The starting design was a 92-residue minibinder modelled against a bacterial tRNA(adenine(34)) deaminase. No affinities or structures were measured; every pose and outcome described here is a prediction.

Target: MSISDQDTIYLRRALQLAREAERQANLPIGALICLDGTVIAEGKNSIWQPVVSLTRHAEMEALRVVPPHLWARSREMTLFTTLEPCLMCAGAILLHRIGRLVFGALDPYGGVGVTVQNLPAYFQEQFLLAEWSGPALPAECDPLYLRVRELVRAHG

Starting design: MSEFEEEVFESVILQYMDYKPLEGEEDPANYRASVYFFANLLRKAKKFGKKKGLSKEEIKEMMRDVFRKYSKVEDPDEIFEQFWSVFSVVLD

The two are predicted to dock like this:
Amino acid sequence: MSISDQDTIYLRRALQLAREAERQANLPIGALICLDGTVIAEGKNSIWQPVVSLTRHAEMEALRVVPPHLWARSREMTLFTTLEPCLMCAGAILLHRIGRLVFGALDPYGGVGVTVQNLPAYFQEQFLLAEWSGPALPAECDPLYLRVRELVRAHG
Amino acid sequence: MSEFEEEVFESVILQYMDYKPLEGEEDPANYRASVYFFANLLRKAKKFGKKKGLSKEEIKEMMRDVFRKYSKVEDPDEIFEQFWSVFSVVLD
Repeated sequence: MSISDQDTIYLRRALQLAREAERQANLPIGALICLDGTVIAEGKNSIWQPVVSLTRHAEMEALRVVPPHLWARSREMTLFTTLEPCLMCAGAILLHRIGRLVFGALDPYGGVGVTVQNLPAYFQEQFLLAEWSGPALPAECDPLYLRVRELVRAHG
Repeated sequence: MSEFEEEVFESVILQYMDYKPLEGEEDPANYRASVYFFANLLRKAKKFGKKKGLSKEEIKEMMRDVFRKYSKVEDPDEIFEQFWSVFSVVLD
């Protein structure tokens, strides 16, 4: 048994956002945030286009556009992302106190999971308060991770 | 199958067991996935232990049994103890 049918629908929407990001000459990474069964924010990786900004990860772009009044309900939110969050994005997600994370591919190179044992105590505590439903959907998400690695190597 | 194992089977165990690492990455990927497996077990075990009035040691043994049975890492007891030493403070 993998993630729920509803989770799969949202993770596949994040996959669509990832493919849109690549069509726009960015990394194929997508994210969205749900509350009460409704998508309240979406984000695409945009680190290279339209201008270089290496912190414009899909997760960060989704977080930036959450309607501010909804943050009071952060523990009821689920963030979906096609790739295991990096250290920066995980920190932002935990500071926002998002209650649940669904992620697709593991990122052995940059994913936060490698270092959770060494996070400051506050972030370790916040990490354990969140529900993590991942890795998931490997047939669809793992090929996009491999594509991310290929594009990063080619970009130099 | 213990009551705890039954409670977390579909929500935690099967999700972990459905993960299939990339060929040639099995050992690092299995270790990497195991931290999420441990974290989800601990979160559920904290709620279960509070409901059942379990001690920290009873929670540890309950979690160890599940982790040993389903973890894909080569040395599950050693890895469990490493994670437990860092994360179990949330039960204090």

The binder's third helix lay across the target, with its Tyr36 nestled against target Phe103, Gly113, Phe127 and Trp132 and hydrogen-bonded to Glu84. In the fifth helix, binder Phe83, Val86, Phe87 and Val90 covered the patch around target Gln117 and Leu128. On the other flank, binder Gln15, Tyr19 and Leu22 reached target Ser133, Pro135 and Asp142, respectively. Each mutant was built on and compared with the baseline, the best design up to that point. All substitutions were in the binder.

## Mutant 1

Lysine 20 was changed to proline and leucine 22 to phenylalanine. The lysine had grazed target Pro138 and Asp142, and the leucine had rested against Asp142. The modelled interaction got weaker. The proline settled against target Pro138, but the phenylalanine only brushed Leu106, Pro108 and Asp142. A stiffened loop or a poorly seated ring could have been responsible.

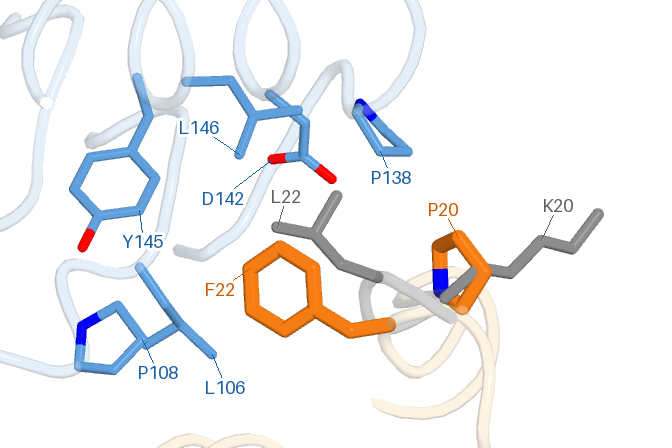
Lysine 20 to proline and leucine 22 to phenylalanine near target Pro138 and Asp142, with old side chains gray, new ones orange and target residues blue. These views use one predicted model apiece and draw its polar contacts as dashes; a bond that most other predictions lack is treated as absent in the text.

## Mutant 2

This mutant combined leucine 14 to isoleucine with alanine 29 to serine. The leucine had no stable contact, and the alanine lightly touched target Leu106. Predicted affinity was essentially unchanged, and the starting design remained the baseline. The isoleucine skimmed target Ser2 and the serine skimmed Leu106, suggesting that both were too peripheral to matter much.

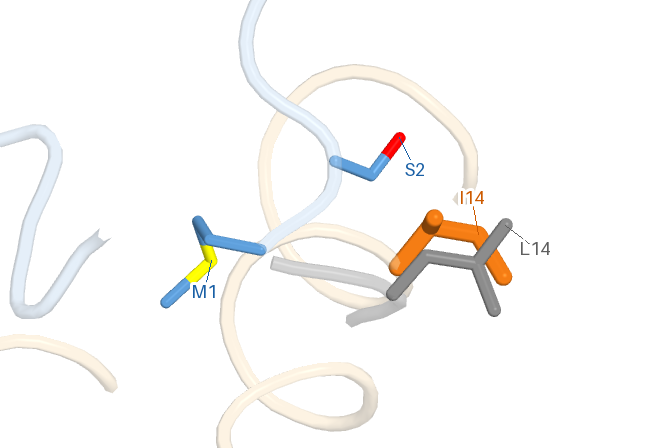
Leucine 14 to isoleucine beside target Met1 and Ser2.

## Mutant 3

The substitutions were arginine 32 to isoleucine and phenylalanine 83 to histidine. The arginine had lain against target Leu106, Pro108 and Val114 while hydrogen-bonding to the backbone of Asp107 and Pro108; the phenylalanine had leaned on Gln117. The pair was expected to enhance affinity and became the baseline.

The isoleucine kept the nonpolar contacts and added target Gly113, while the histidine hydrogen-bonded to Gln117. Binder Glu25 also gained a hydrogen bond to target Tyr145. An uncharged residue on a nonpolar patch and a polar ring beside an amide were both plausible gains, but could not be separated.

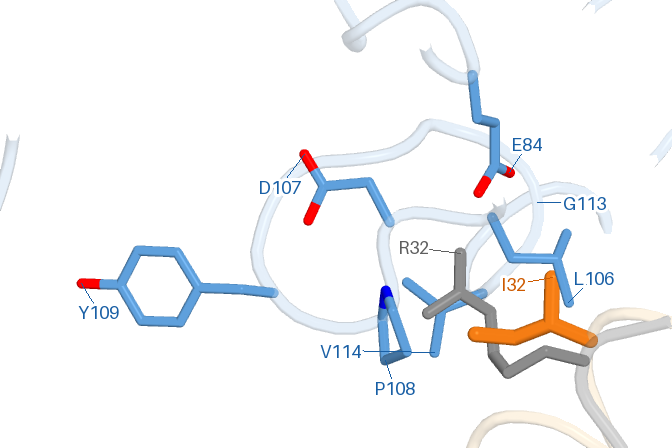
Arginine 32 to isoleucine among target Leu106, Pro108, Gly113 and Val114.

## Mutant 4

Glutamine 15 was changed to arginine and leucine 22 to alanine. In the new baseline, the glutamine touched target Ser2 and bonded to it through the backbone, while the leucine lay against Asp142, Tyr145 and Leu146. A weaker binder was predicted. The arginine held on to target Ser2 and reached Met1, but brought its positive charge near Arg100. The alanine made no lasting contact. Charge repulsion and lost packing may both have contributed.

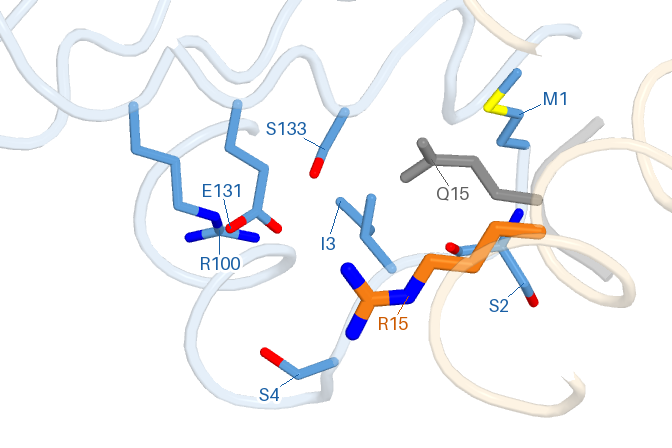
Glutamine 15 to arginine near target Met1, Ser2 and Arg100.

## Mutant 5

Leucine 22 to proline was paired with valine 86 to tyrosine. The leucine had covered target Asp142, Tyr145 and Leu146, and the valine had touched Gln117. These substitutions were expected to reduce affinity. The tyrosine formed hydrogen bonds to the backbone of target Val116 and Leu119 and also met Gln124. The proline touched target Pro108 and Tyr145 but gave up Asp142 and Leu146, a loss that may have outweighed the tyrosine's new contacts.

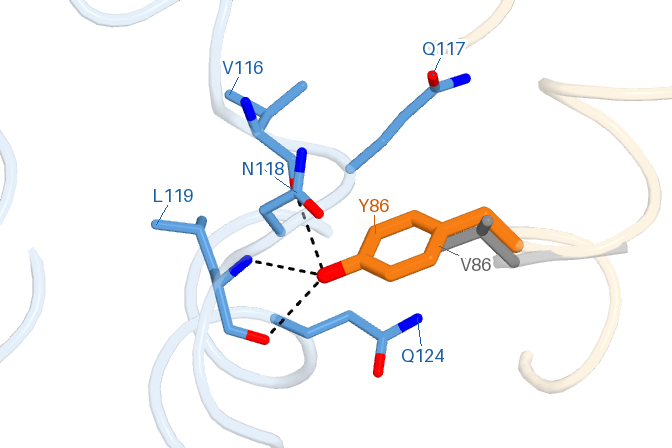
Valine 86 to tyrosine beside target Val116, Gln117, Leu119 and Gln124.

## Mutant 6

Aspartate 18, which hydrogen-bonded to the backbone of target Ser2, was changed to asparagine. It was accompanied by isoleucine 32 to alanine, at the patch of target Leu106, Pro108, Gly113 and Val114. The modelled interaction got stronger, and both substitutions were carried forward.

The asparagine had no persistent contact, and the alanine retained only target Leu106. However, binder Ala29 now met target Pro108, and binder Gln15 bonded to the backbone of target Pro135. A smaller residue 32 may have let the helix seat better, although removing the charge at 18 could also have helped.

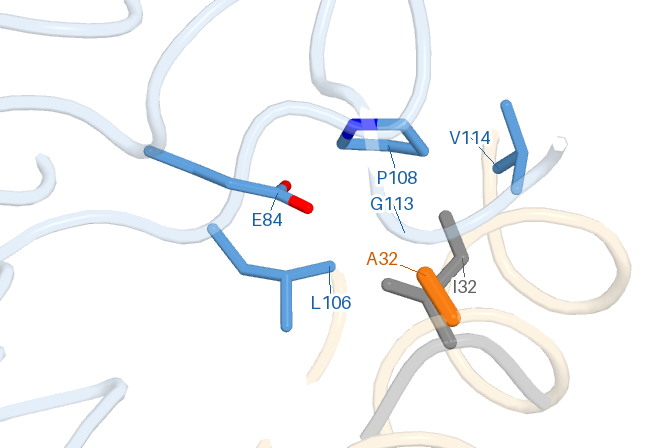
Isoleucine 32 to alanine near target Leu106, Pro108, Gly113 and Val114.

## Mutant 7

The next substitutions were valine 35 to phenylalanine and valine 86 to glutamine. The first valine sat against target Val116 and Phe127, the second against Gln124. This mutant was expected to be a weaker binder. The phenylalanine found no new partners, and the glutamine touched target Gln117 and Gln124. Binder Tyr36 lost its contact with target Phe127, perhaps crowded by the added ring.

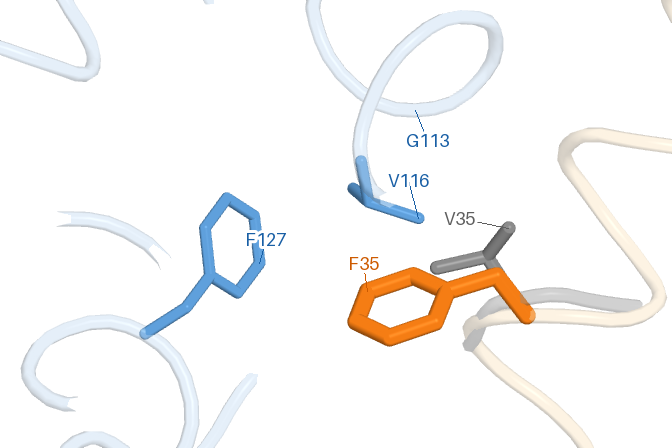
Valine 35 to phenylalanine beside target Gly113, Val116 and Phe127.

## Mutant 8

Glutamine 15 was changed to valine and alanine 39 to tryptophan. The glutamine had hydrogen-bonded to target Ser2 and the backbone of Gly134 and Pro135; the alanine had just reached Phe127. Predicted affinity fell sharply. The valine, lacking an amide, kept no stable contact. The tryptophan spread over target Phe127, Leu128, Ala130, Glu131 and Trp132, yet binder Glu25 and Ala32 lost packing elsewhere, as though its bulk had wedged the helix outward.

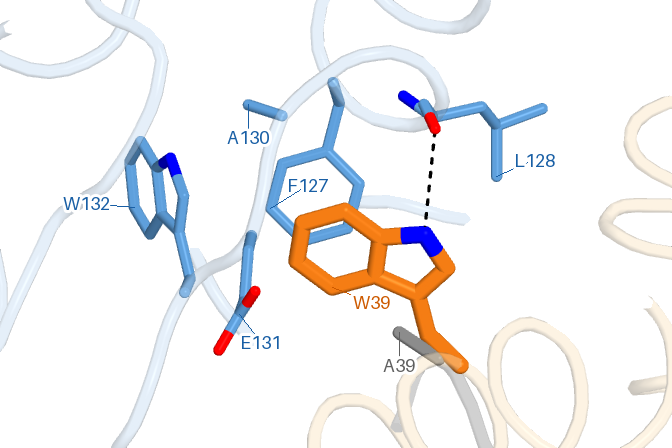
Alanine 39 to tryptophan against target Phe127, Leu128, Glu131 and Trp132.

## Mutant 9

Valine 12 to isoleucine was combined with lysine 20 to aspartate. Neither original residue touched the target consistently. The result was expected to be a stronger binder and became the baseline. The isoleucine stayed out of the interface, while the aspartate's backbone hydrogen-bonded to target Asp142 and binder Tyr16 came against target Gly134. Since the new bond used the main chain, a better-placed loop seemed a likelier explanation than the charge itself.

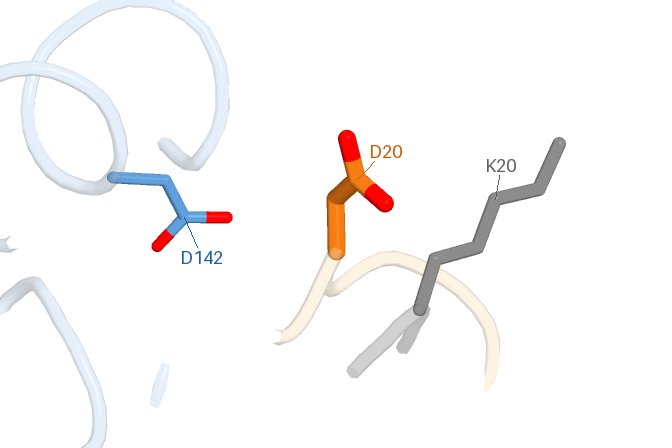
Lysine 20 to aspartate beside target Asp142.

## Mutant 10

Tyrosine 31 was changed to asparagine and histidine 83 to aspartate. The tyrosine had rested on target Val114, and the histidine had both lain against and hydrogen-bonded to Gln117. The modelled interaction got much weaker. The asparagine lost touch with the target and the aspartate only grazed Gln117, so both were probably too short to replace the rings. Farther away, binder Gln15 lost hydrogen bonds to target Ser2, Ser133 and Pro135.

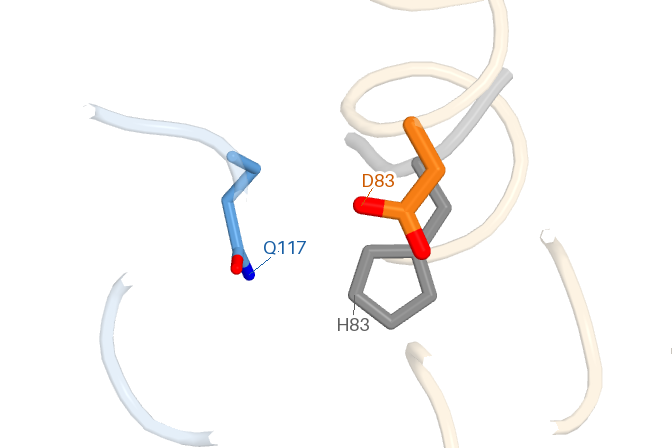
Histidine 83 to aspartate beside target Gln117.

## Mutant 11

This mutant carried tyrosine 19 to arginine and alanine 29 to valine. The tyrosine had bridged target Leu106 and Pro135, and the alanine had touched Pro108. A large drop in affinity was predicted. The valine kept its contact, but the arginine reached only target Pro135, and binder Gln15 again lost its bonds to target Ser2 and Ser133. A flexible, charged chain probably covered this nonpolar surface less well than a ring.

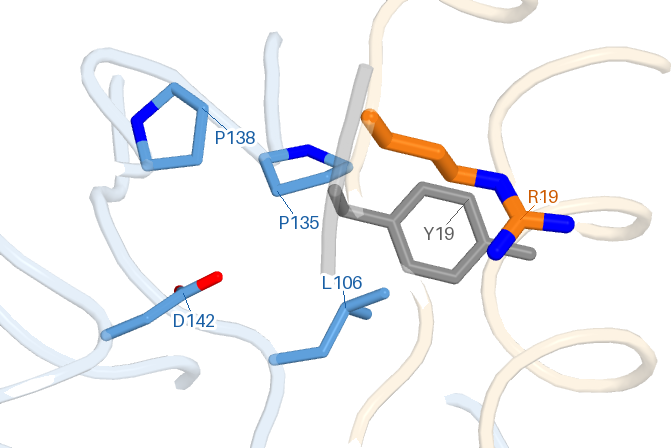
Tyrosine 19 to arginine near target Leu106, Pro135 and Asp142.

## Mutant 12

Alanine 32 was changed to leucine and histidine 83 to aspartate. In this baseline the alanine touched target Gly113, while the histidine engaged Gln117. The combination was expected to reduce affinity greatly.

The leucine added target Leu106, Pro108 and Val114, and this time the aspartate hydrogen-bonded to Gln117, though without the ring's packing. Binder Gln15 lost its bonds to target Ser2 and Ser133, and binder Tyr16 its bond to target Gly134. Extra bulk at 32 may have shifted the pose.

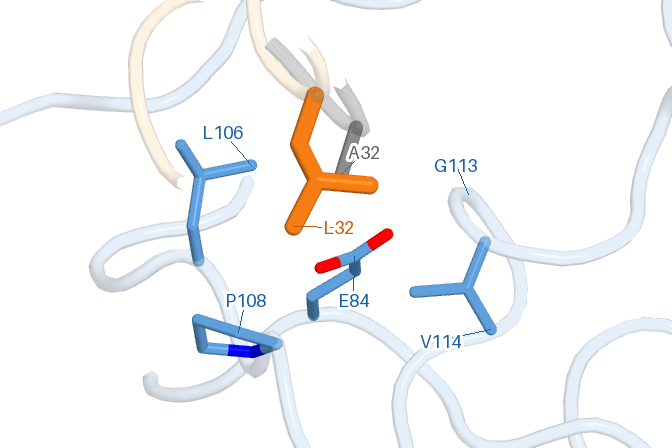
Alanine 32 to leucine among target Leu106, Pro108, Gly113 and Val114.

## Mutant 13

Tyrosine 19 to isoleucine was tested with alanine 32 to leucine. The tyrosine had spanned target Leu106 and Pro135, and the alanine had faced Gly113. A much weaker binder was predicted. The leucine filled its surroundings as far as target Glu84, but binder Gln15 once more lost bonds. Like arginine before it, the isoleucine kept target Pro135 and missed Leu106, suggesting that nonpolar character alone could not replace the tyrosine's reach.

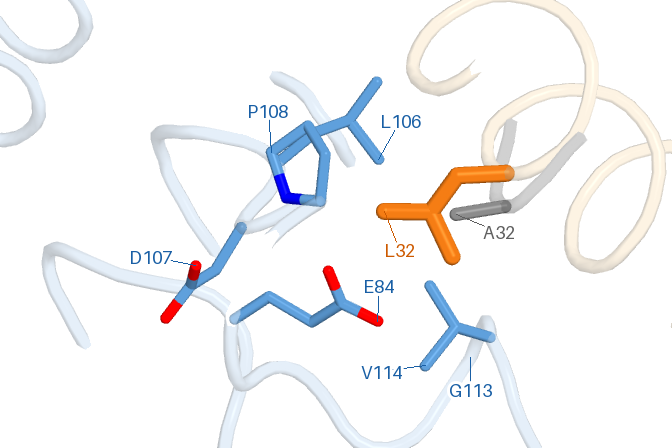
Alanine 32 to leucine near target Glu84, Leu106, Pro108 and Val114.

## Mutant 14

Glutamine 15 was changed to isoleucine and tyrosine 16 to valine. The glutamine had hydrogen-bonded to target Ser2, Ser133 and Pro135; the tyrosine had covered Gly134 and Pro135 and bonded to the Gly134 backbone. The modelled interaction weakened markedly. Neither replacement maintained contact, and binder Asp20 lost its bond to target Asp142. Without hydrogen-bonding side chains, this flank apparently came loose.

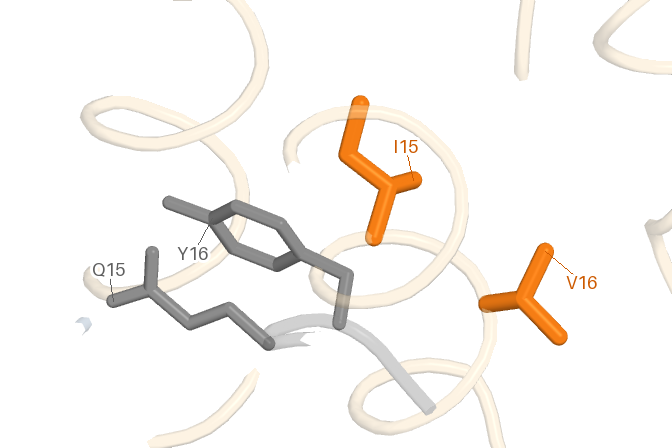
Glutamine 15 to isoleucine and tyrosine 16 to valine, with the old binder superimposed on the new pose and no target residue near enough to be drawn.

## Mutant 15

Valine 35 to isoleucine was paired with histidine 83 to leucine. The valine had contacted target Val116 and Phe127, and the histidine had hydrogen-bonded to Gln117. This mutant was expected to be a far weaker binder. The isoleucine kept the same partners, whereas the leucine, whose side chain cannot hydrogen-bond, hardly reached target Gln117, a plausible cost. Binder Gln15 also lost its bonds to target Ser2 and Ser133, a distant effect that the local contacts did not explain.

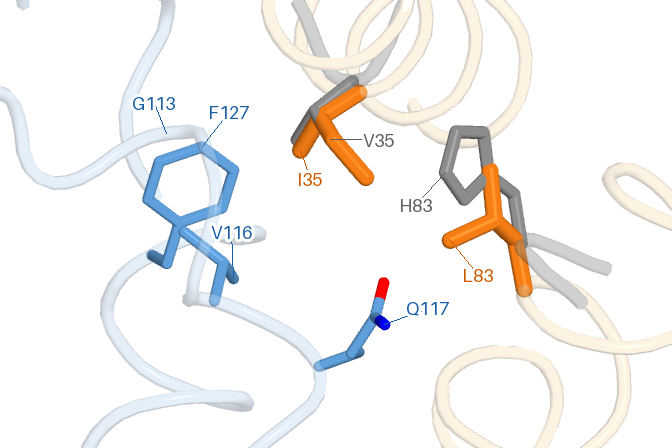
Valine 35 to isoleucine and histidine 83 to leucine near target Val116, Gln117 and Phe127.

## The resulting design and the target's preferences

Mutant 9 was the best design overall, with a confidently modelled interface and much stronger predicted binding than the start. It carried Ile12, Asn18, Asp20, Ala32 and His83.

Final design: MSEFEEEVFESIILQYMNYDPLEGEEDPANYAASVYFFANLLRKAKKFGKKKGLSKEEIKEMMRDVFRKYSKVEDPDEIFEQHWSVFSVVLD

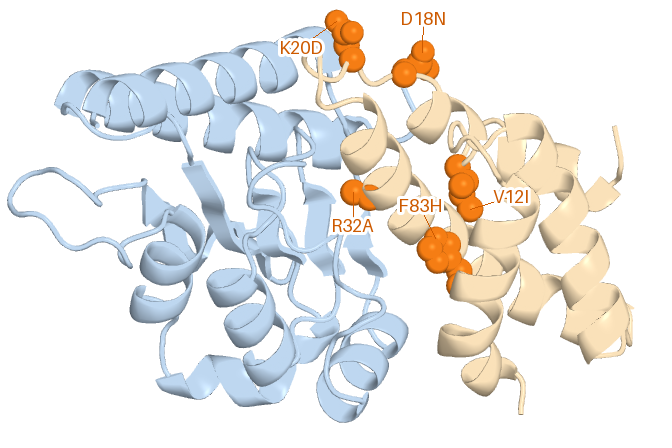
The whole final complex, with the target pale blue, the binder pale orange and side chains that differ from the start as orange spheres.

Because substitutions came in pairs, preferences at single positions remained inferences. At the center, the predictions favored compact binder residues around Tyr36: valine at 35 against target Val116 and Phe127, and alanine at 32 and 39. Binder Tyr36 itself was never varied, nor were Asn40 and Arg43, which bonded to the target backbone, or Phe87 and Val90, which covered target Leu128.

On the flanks, they favored a neutral amide at binder position 15 and tyrosine at 16, hydrogen-bonding along target Ser133 to Pro135. They also favored tyrosine at 19 across target Leu106 and Pro135, aspartate at 20 with its backbone bonded to Asp142, and leucine at 22 against Tyr145 and Leu146. Beside that leucine, binder Glu25 formed a salt bridge with target Arg149. Tyrosine suited binder position 31 over target Val114, and histidine at 83 offered target Gln117 both a ring and a hydrogen bond.

The predictions disfavored added bulk at binder positions 32, 35 and 39, positive or purely nonpolar residues at 15, and loss of the rings at 16, 19, 31 and 83. Extra local contacts repeatedly accompanied weaker modelled binding when the rest of the interface lost its hold.